Q: The target is an excisionase-like domain-containing protein from Acinetobacter.

Target sequence: MASFQGMTIEEALKSEPVLKTADLEQILKRSSRTLCRWQDEEEFENPMPKPFSACRNSGNNYDSGKILTWFQSLPLRKKKKR

Starting minibinder: HLLRRRAARLIRELSSEIRRYQREYPDKEDELHFISLLLQSVAMHVSRNWKTVDFDAAIAELERIRRKAREVVQ

Predicted starting complex, target first:
């Protein structure tokens, strides 16, 4: 598991081209369950990018550039309910 | 006074404002956490690079974060 101590979020997201679920938990300071919920297009207007592959023993693989673009784009925003 | 002092004060005030919103608006936890990450990023950048950082740009970004935080709780 990589250490991101002392890095900004942008630096951490730029540190590797592929980040594991556990890496994102450290960088974004939220559990994998929350990160999974942030990917839900029905809940959020600008959902977190989905992983490009999965590994049953070490979690999902994320394109760090896509995560960085998402982080720098619009703030996370829940969709309004009718 | 120096732009560095202004930036440091704004970071402290905004951190306090976001913590207050987190207590007052638990239903906005996801959005407010995201906003807190944006603040953390700017604050750490300013702290580590204080000799080279463009303080006018940093202050503008902090004010943008403040506007986004206030939009979350409107």
């Amino acid at each position: 598991m990589a250490s991101f101590q002392g890095m900004t979020i942008e630096e951490a997201l730029k540190s590797e081209p592929v980040l594991k679920t556990a890496d994102l938990e450290q960088i974004l300071k939220r559990s994998s369950r929350t990160l999974c919920r942030w990917q839900d297009e029905e809940e959020f207007e600008n959902p977190m990018p989905k992983p490009f592959s999965a590994c049953r023993n070490s979690g999902n693989n994320y394109d760090s550039g896509k995560i960085l673009t998402w982080f720098q784009s619009l703030p996370l925003r829940k969709k309004k309910k009718r | 006074h120096l732009l560095r002092r202004r930036a440091a004060r704004l970071i402290r005030e905004l951190s306090s404002e976001i913590r207050r919103y987190q207590r007052e608006y638990p239903d906005k936890e996801d959005e407010l956490h995201f906003i807190s990450l944006l603040l953390q990023s700017v604050a750490m950048h300013v702290s580590r690079n204080w000799k080279t950082v463009d303080f006018d740009a940093a202050i503008a970004e902090l004010e943008r974060i403040r506007r986004k935080a206030r939009e979350v709780v409107q």

A: All structures and binding outcomes here are computed predictions, not measurements.

Q: With tyrosine in place of the binder's His33, is the design predicted to bind more tightly than the starting one?

A: No, about as tightly, so the starting design stays. Like histidine, tyrosine hydrogen-bonds to the target's Leu28 backbone and rests against its Arg30 and Trp38. It adds packing on Leu28, but target Arg30 loses its hydrogen bond from this position and its salt bridge with binder Glu29. Gains and losses may roughly cancel.

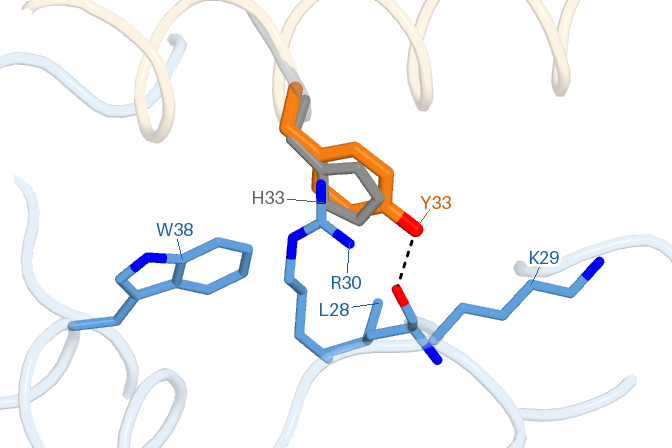
Tyrosine (orange) in place of binder His33 (gray), with target Leu28, Lys29, Arg30 and Trp38 in blue. These views use one predicted model apiece and draw its polar contacts as dashes; the text follows the consensus of the predictions, so the two can differ.

Q: Is the variant with asparagine in place of binder Gln40 predicted to be the better binder?

A: No, it is predicted to be worse. Gln40 hydrogen-bonds to target Lys29. Asparagine carries the same amide on a shorter side chain and may not reach, though its modelled position is too uncertain to confirm that.

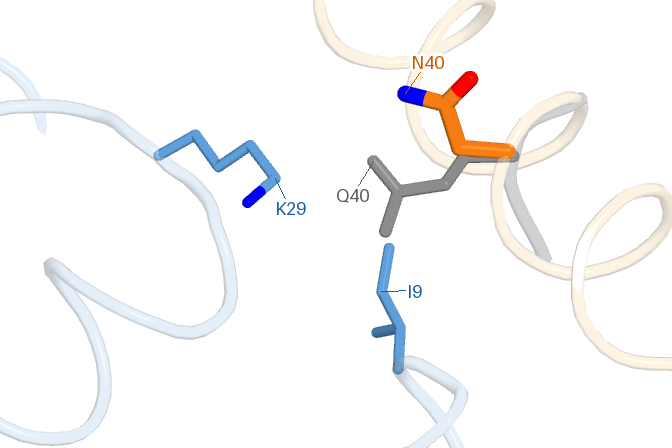
Asparagine in place of binder Gln40, with target Ile9 and Lys29.

Q: With alanine in place of binder Ser41, is the design expected to keep, gain or lose binding?

A: It is expected to lose a great deal. The serine hydroxyl hydrogen-bonds to target Glu10, which alanine's methyl group cannot do. No reliable bound structure emerges, so the need for a polar group here is an inference.

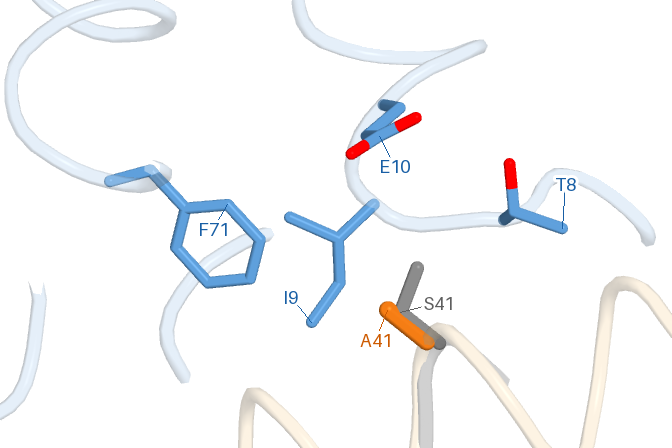
Alanine in place of binder Ser41, with target Thr8, Ile9 and Glu10.

Q: What does tyrosine in place of binder Glu29 do to the computed strength of the complex?

A: It weakens the modelled complex sharply. Glu29 forms a salt bridge with target Arg30, and a neutral ring cannot supply that charge pairing. Where the tyrosine would sit remains unclear.

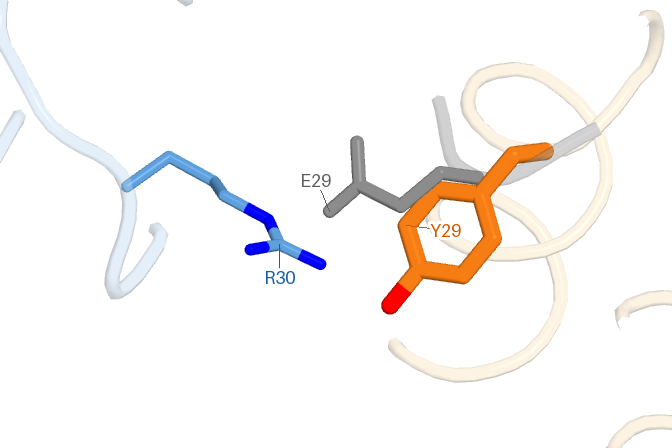
Tyrosine in place of binder Glu29, with target Arg30.

Q: Does tryptophan in place of binder His33 enhance predicted binding?

A: No, it greatly reduces predicted binding. Histidine fits against target Arg30 and Trp38 while hydrogen-bonding to Arg30 and the Leu28 backbone. Since tyrosine is tolerated, tryptophan's fused rings may be too broad for the site, but the prediction cannot place them reliably.

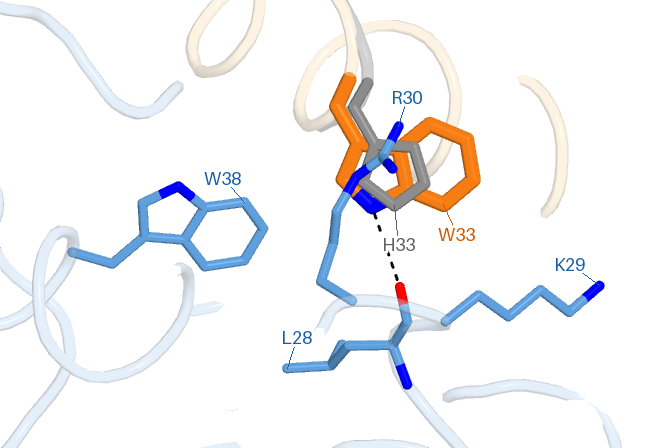
Tryptophan in place of binder His33, with target Leu28, Arg30 and Trp38.

Q: Explain what isoleucine in place of binder Glu29 does to predicted binding.

A: It is predicted to impair binding severely, and the bound arrangement is uncertain. A branched aliphatic side chain fares as poorly as the aromatic one, which points to what both lack: a negative charge to pair with target Arg30.

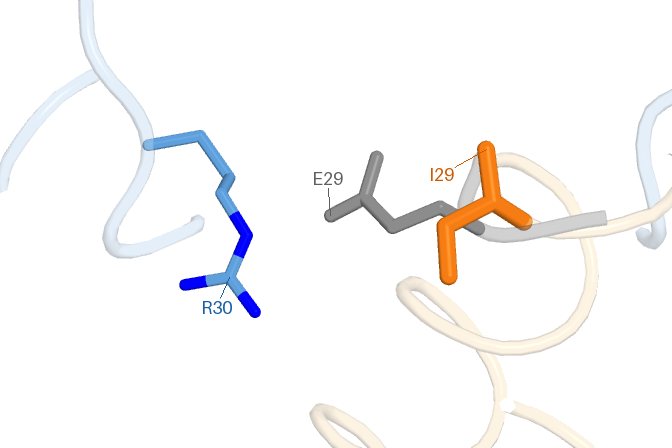
Isoleucine in place of binder Glu29, with target Arg30.

Q: With tryptophan in place of binder Phe34, is binding predicted to be tighter than in the best design so far?

A: No, less tight in the prediction. Phe34 lies in a hydrophobic patch formed by target Trp70, Phe71, Pro75 and Leu76. Tryptophan touches all of these and Leu74 as well, so the contacts alone do not explain the loss. The larger ring may fit less comfortably.

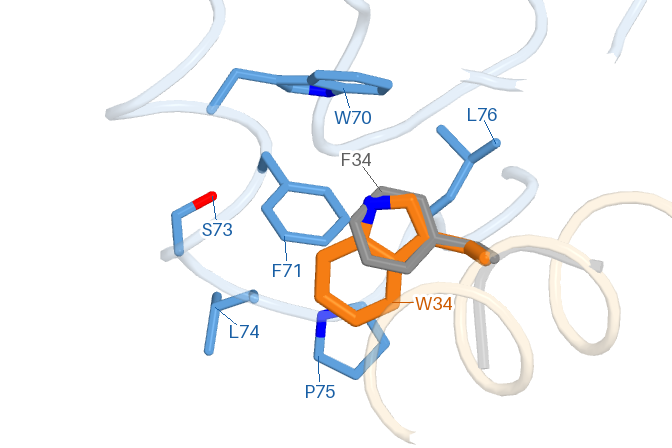
Tryptophan in place of binder Phe34, with target Trp70, Phe71, Leu74, Pro75 and Leu76.

Q: Does phenylalanine in place of binder Glu31 make a better predicted binder?

A: No, it is predicted to be far worse. Glu31 lies against target Lys78, in a stretch rich in basic residues. An acid plausibly suits that setting better than a hydrophobic ring, although the variant yields no trustworthy structure to inspect.

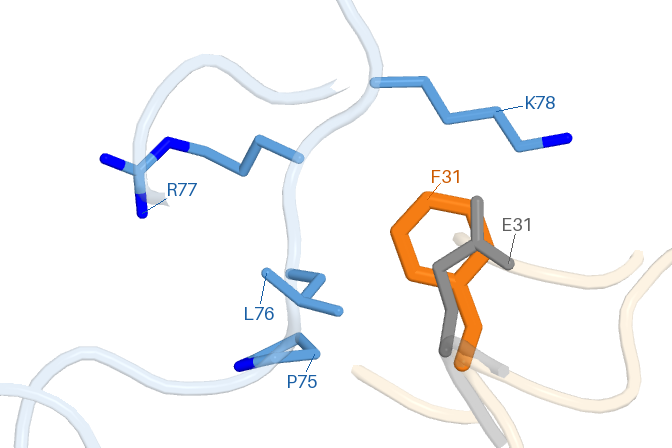
Phenylalanine in place of binder Glu31, with target Arg77 and Lys78.

Q: Is arginine in place of binder Asp30 expected to preserve, add or cost binding?

A: It is expected to cost a lot. Asp30 forms salt bridges with the target's Arg37 and Lys78, hydrogen-bonds to its Trp38 and touches its Phe44. Target Glu43 is close and might welcome a positive charge, but repulsion from the basic residues probably outweighs that. The arginine's own placement is unresolved.

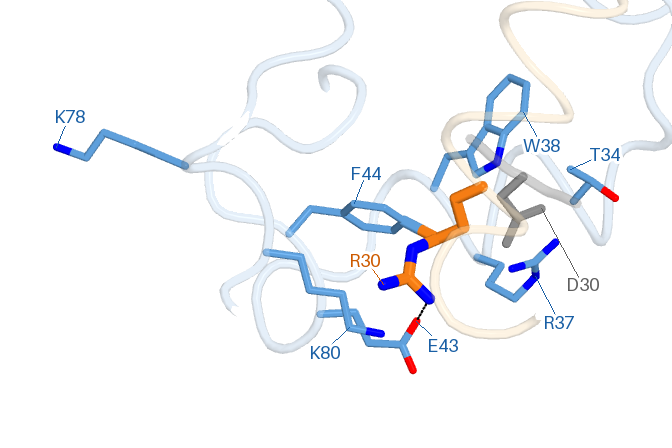
Arginine in place of binder Asp30, with target Arg37, Trp38, Glu43, Phe44 and Lys78.

Q: What does aspartate in place of binder Ser41 do to the modelled strength of the complex?

A: It strengthens the predicted complex, and this becomes the best design so far. Where serine hydrogen-bonds to target Glu10, aspartate bonds to the backbone of Ile9 and Glu10 and nestles against Thr8 and Ile9. A target helix begins here, and a carboxylate is well suited to capping the free backbone NH groups at a helix start, which may explain the gain.

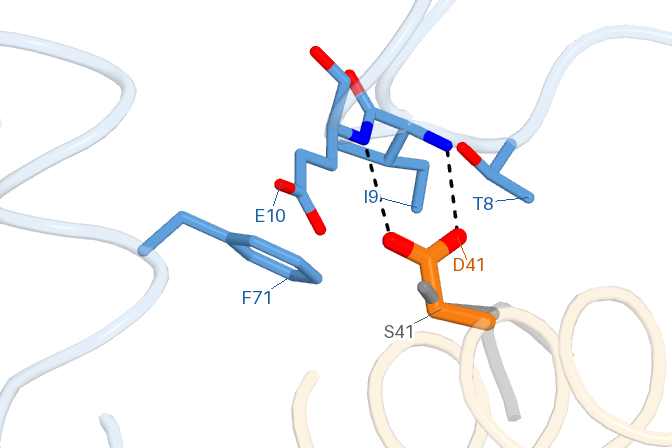
Aspartate in place of binder Ser41, with target Thr8, Ile9 and Glu10.

Q: With Asp41 carried into this round, does methionine in place of binder Asp30 enhance computed binding?

A: No, computed binding falls steeply. Methionine still touches target Arg37 and Trp38, but the aspartate's salt bridges and hydrogen bond are gone. A new salt bridge from binder Glu31 to target Arg77 apparently cannot compensate.

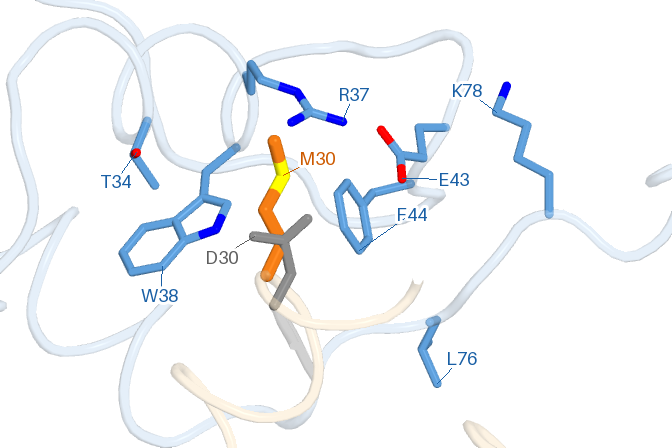
Methionine in place of binder Asp30, with target Arg37, Trp38 and Lys78.

Q: Explain how tryptophan in place of binder Leu38 affects predicted binding.

A: It enhances predicted binding, and joins Asp41 in the best design so far. Leucine rests on target Phe71, whereas tryptophan lies against target Pro75, and binder Glu31 gains contact with target Arg77. Aromatic faces often stack well on proline rings, a plausible source of the improvement.

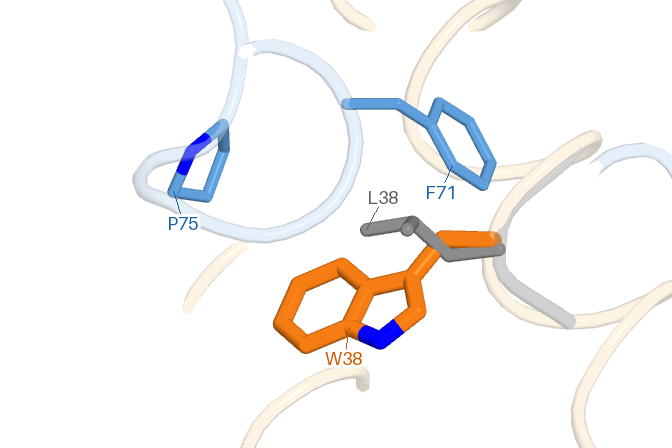
Tryptophan in place of binder Leu38, with target Phe71 and Pro75.

Q: Is the variant with valine in place of the binder's new Trp38 predicted to hold the target more tightly?

A: No, the predicted hold is far looser, so tryptophan stays. Valine touches target Phe71 and Leu74 instead of Pro75. Binder Phe34 also leaves Pro75, although binder Ile35 now reaches it, and binder Glu31 loses contacts with target Arg77 and the Lys78 backbone. The small side chain seems to support this target loop less well.

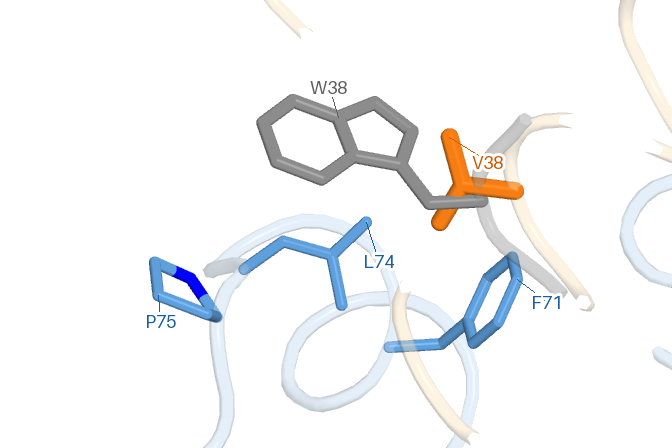
Valine in place of binder Trp38, with target Phe71, Leu74 and Pro75.

Q: Is the design with asparagine in place of binder Asp41 predicted to bind better?

A: No, it is predicted to bind far worse. Asparagine keeps the hydrogen bonds to the backbone of target Ile9 and Glu10, but no longer touches Thr8. Elsewhere, binder Trp38 gains contacts while binder Glu31 parts from target Arg77 and Lys78. As asparagine and aspartate are so alike in shape, the charge itself probably matters at this helix start.

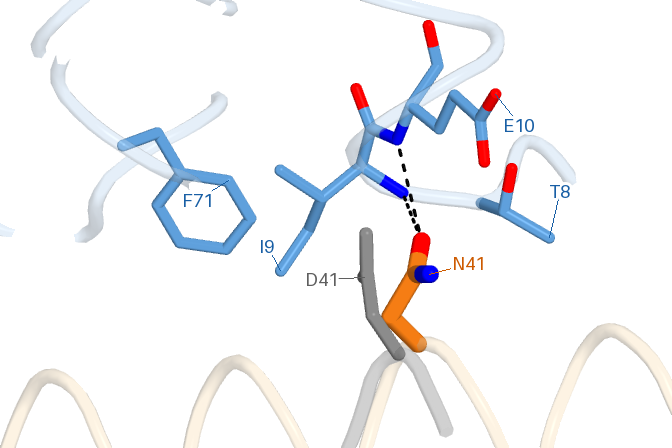
Asparagine in place of binder Asp41, with target Thr8, Ile9 and Glu10.

Q: With leucine in place of binder Asp30, is binding expected to hold, rise or fall?

A: It is expected to fall a long way, with no dependable picture of the complex. Leucine branches as aspartate does, but its side chain offers neither charge nor hydrogen bonds. Together with arginine and methionine, it suggests that the site by target Arg37, Trp38 and Lys78 calls for an acid.

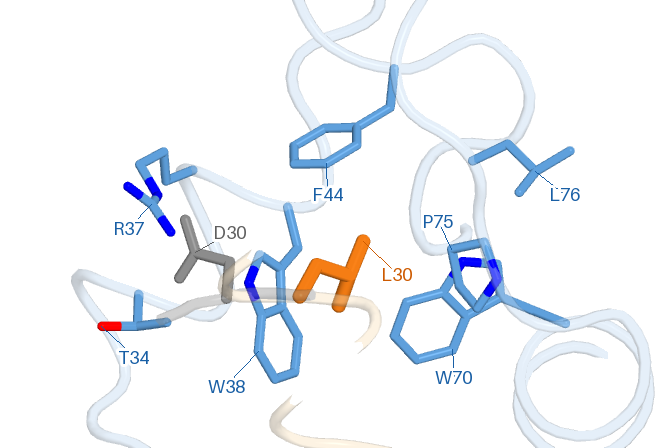
Leucine in place of binder Asp30, with target Arg37, Trp38 and Phe44.

Q: What does arginine in place of binder Glu31 do to the predicted strength of the complex?

A: It greatly weakens the predicted complex. Glutamate lies along target Arg77 and Lys78 and hydrogen-bonds to the Lys78 backbone. Arginine touches Leu76 and Arg77 without that bond, and binder Trp38 and Lys68 both come away from target Pro75. A positive charge beside this basic loop may unsettle the neighboring packing.

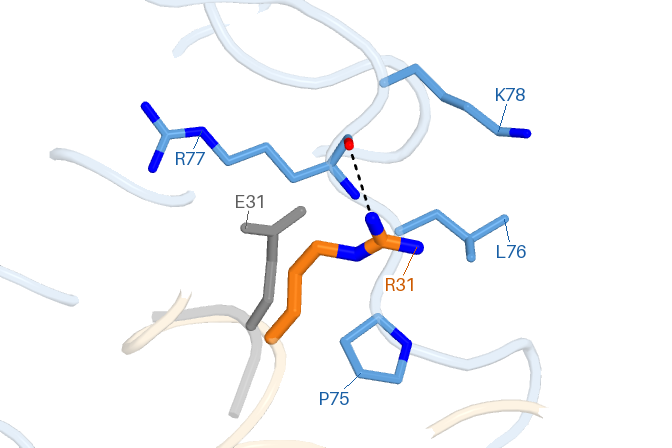
Arginine in place of binder Glu31, with target Pro75, Leu76, Arg77 and Lys78.

Q: Does phenylalanine in place of binder His33 enhance modelled binding?

A: No, it reduces modelled binding. The ring still sits against target Arg30 and Trp38, and also touches Lys29, but cannot hydrogen-bond to Arg30 or the Leu28 backbone. Binder Glu29 loses its salt bridge too. Tyrosine, tolerated in an earlier round, also loses that bridge but keeps the Leu28 bond, which hints at that bond's value.

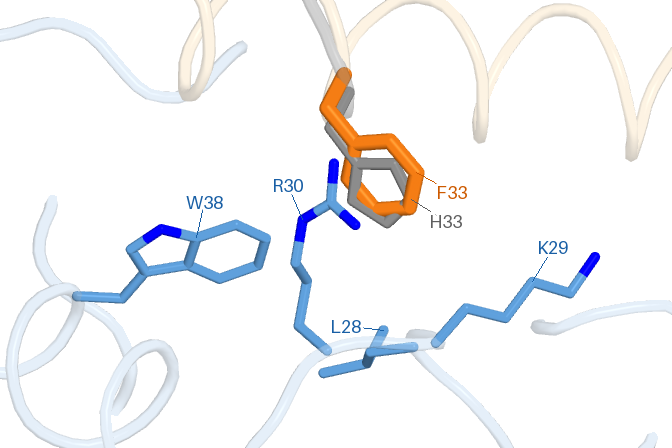
Phenylalanine in place of binder His33, with target Leu28, Lys29, Arg30 and Trp38.

Q: Explain what tyrosine in place of binder Phe34 does to computed binding.

A: It badly impairs computed binding. Tyrosine gains a hydrogen bond to the target's Phe71 backbone and touches Leu74, but loses Trp70 and Leu76, while binder Trp38 slips off target Pro75. Accommodating the hydroxyl appears to cost more in hydrophobic packing than the bond returns.

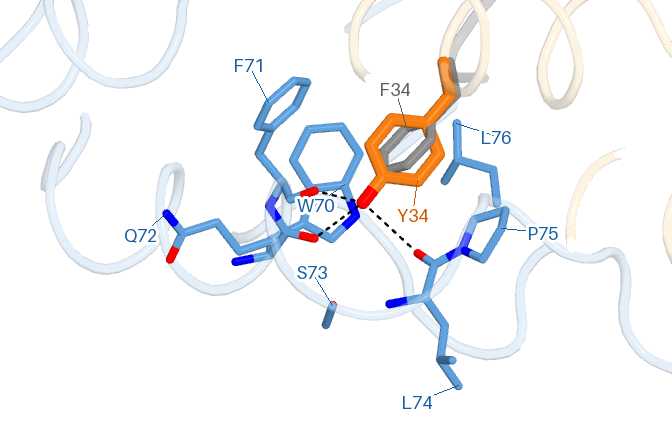
Tyrosine in place of binder Phe34, with target Trp70, Phe71, Leu74, Pro75 and Leu76.

Q: Is glutamine in place of binder His33 predicted to give tighter binding than the best design so far?

A: No, predicted binding is much weaker. Glutamine stays against target Arg30, with a backbone hydrogen bond, but loses the target's Leu28 and Trp38. The salt bridge from binder Glu29 also goes. A flexible polar side chain seems a poor substitute for the ring.

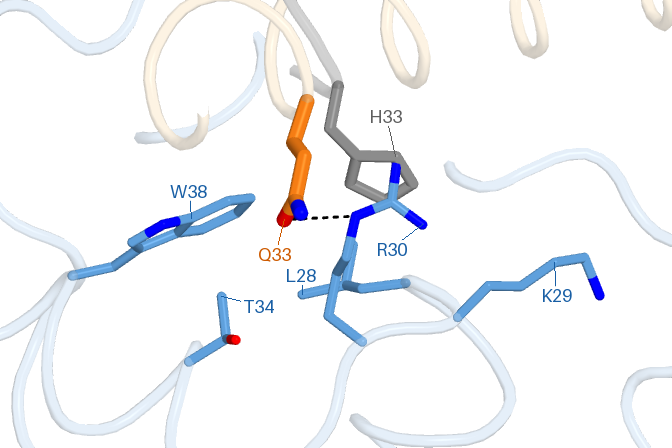
Glutamine in place of binder His33, with target Leu28, Arg30 and Trp38.

Q: Which design is best overall?

A: The one with aspartate in place of Ser41 and tryptophan in place of Leu38. It is predicted to bind far better than the starting design, and its interface is modelled with confidence.

Its sequence: HLLRRRAARLIRELSSEIRRYQREYPDKEDELHFISLWLQDVAMHVSRNWKTVDFDAAIAELERIRRKAREVVQ

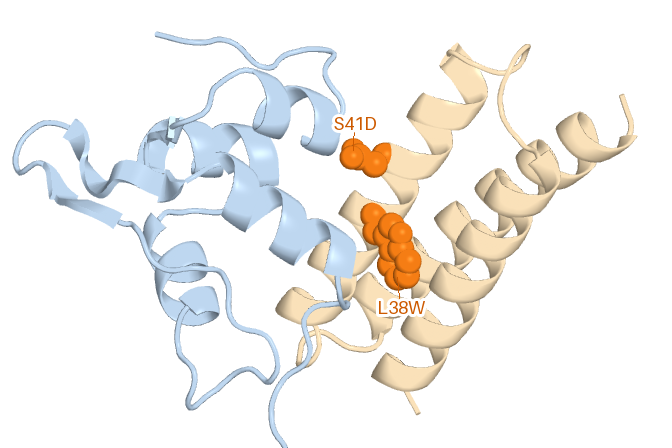
The whole final complex, with the target pale blue, the binder pale orange, and binder Asp41 and Trp38 as orange spheres.

Q: What does this target want from a binder?

A: The predictions favor an interface carried mainly by the binder's second helix, combining well-placed acids with closely fitted rings. Binder Glu29 pairs with target Arg30, binder Asp30 with target Arg37 and Lys78, and binder Glu31 lies along target Arg77 and Lys78. Binder Asp41 meets the helix start at target Ile9 and Glu10, where it outdoes serine and asparagine, and where alanine fares poorly.

Among the rings, they favor phenylalanine at binder position 34 for the patch around target Trp70 and Phe71, and tryptophan at binder position 38 against target Pro75. Binder position 33 does best with a single ring that can hydrogen-bond to the target's Leu28 backbone, either histidine or tyrosine. Binder Gln40 is worth keeping for target Lys29. Binder Leu37, Met44, Arg48 and Lys68 also touch the target, but no replacement probes them.

The predictions argue against hydrophobic or positive replacements for the acids, a shorter side chain at 40, valine at 38, a larger or hydroxyl-bearing ring at 34, and tryptophan, phenylalanine or glutamine at 33. Extra contacts alone are no guarantee of better predicted binding.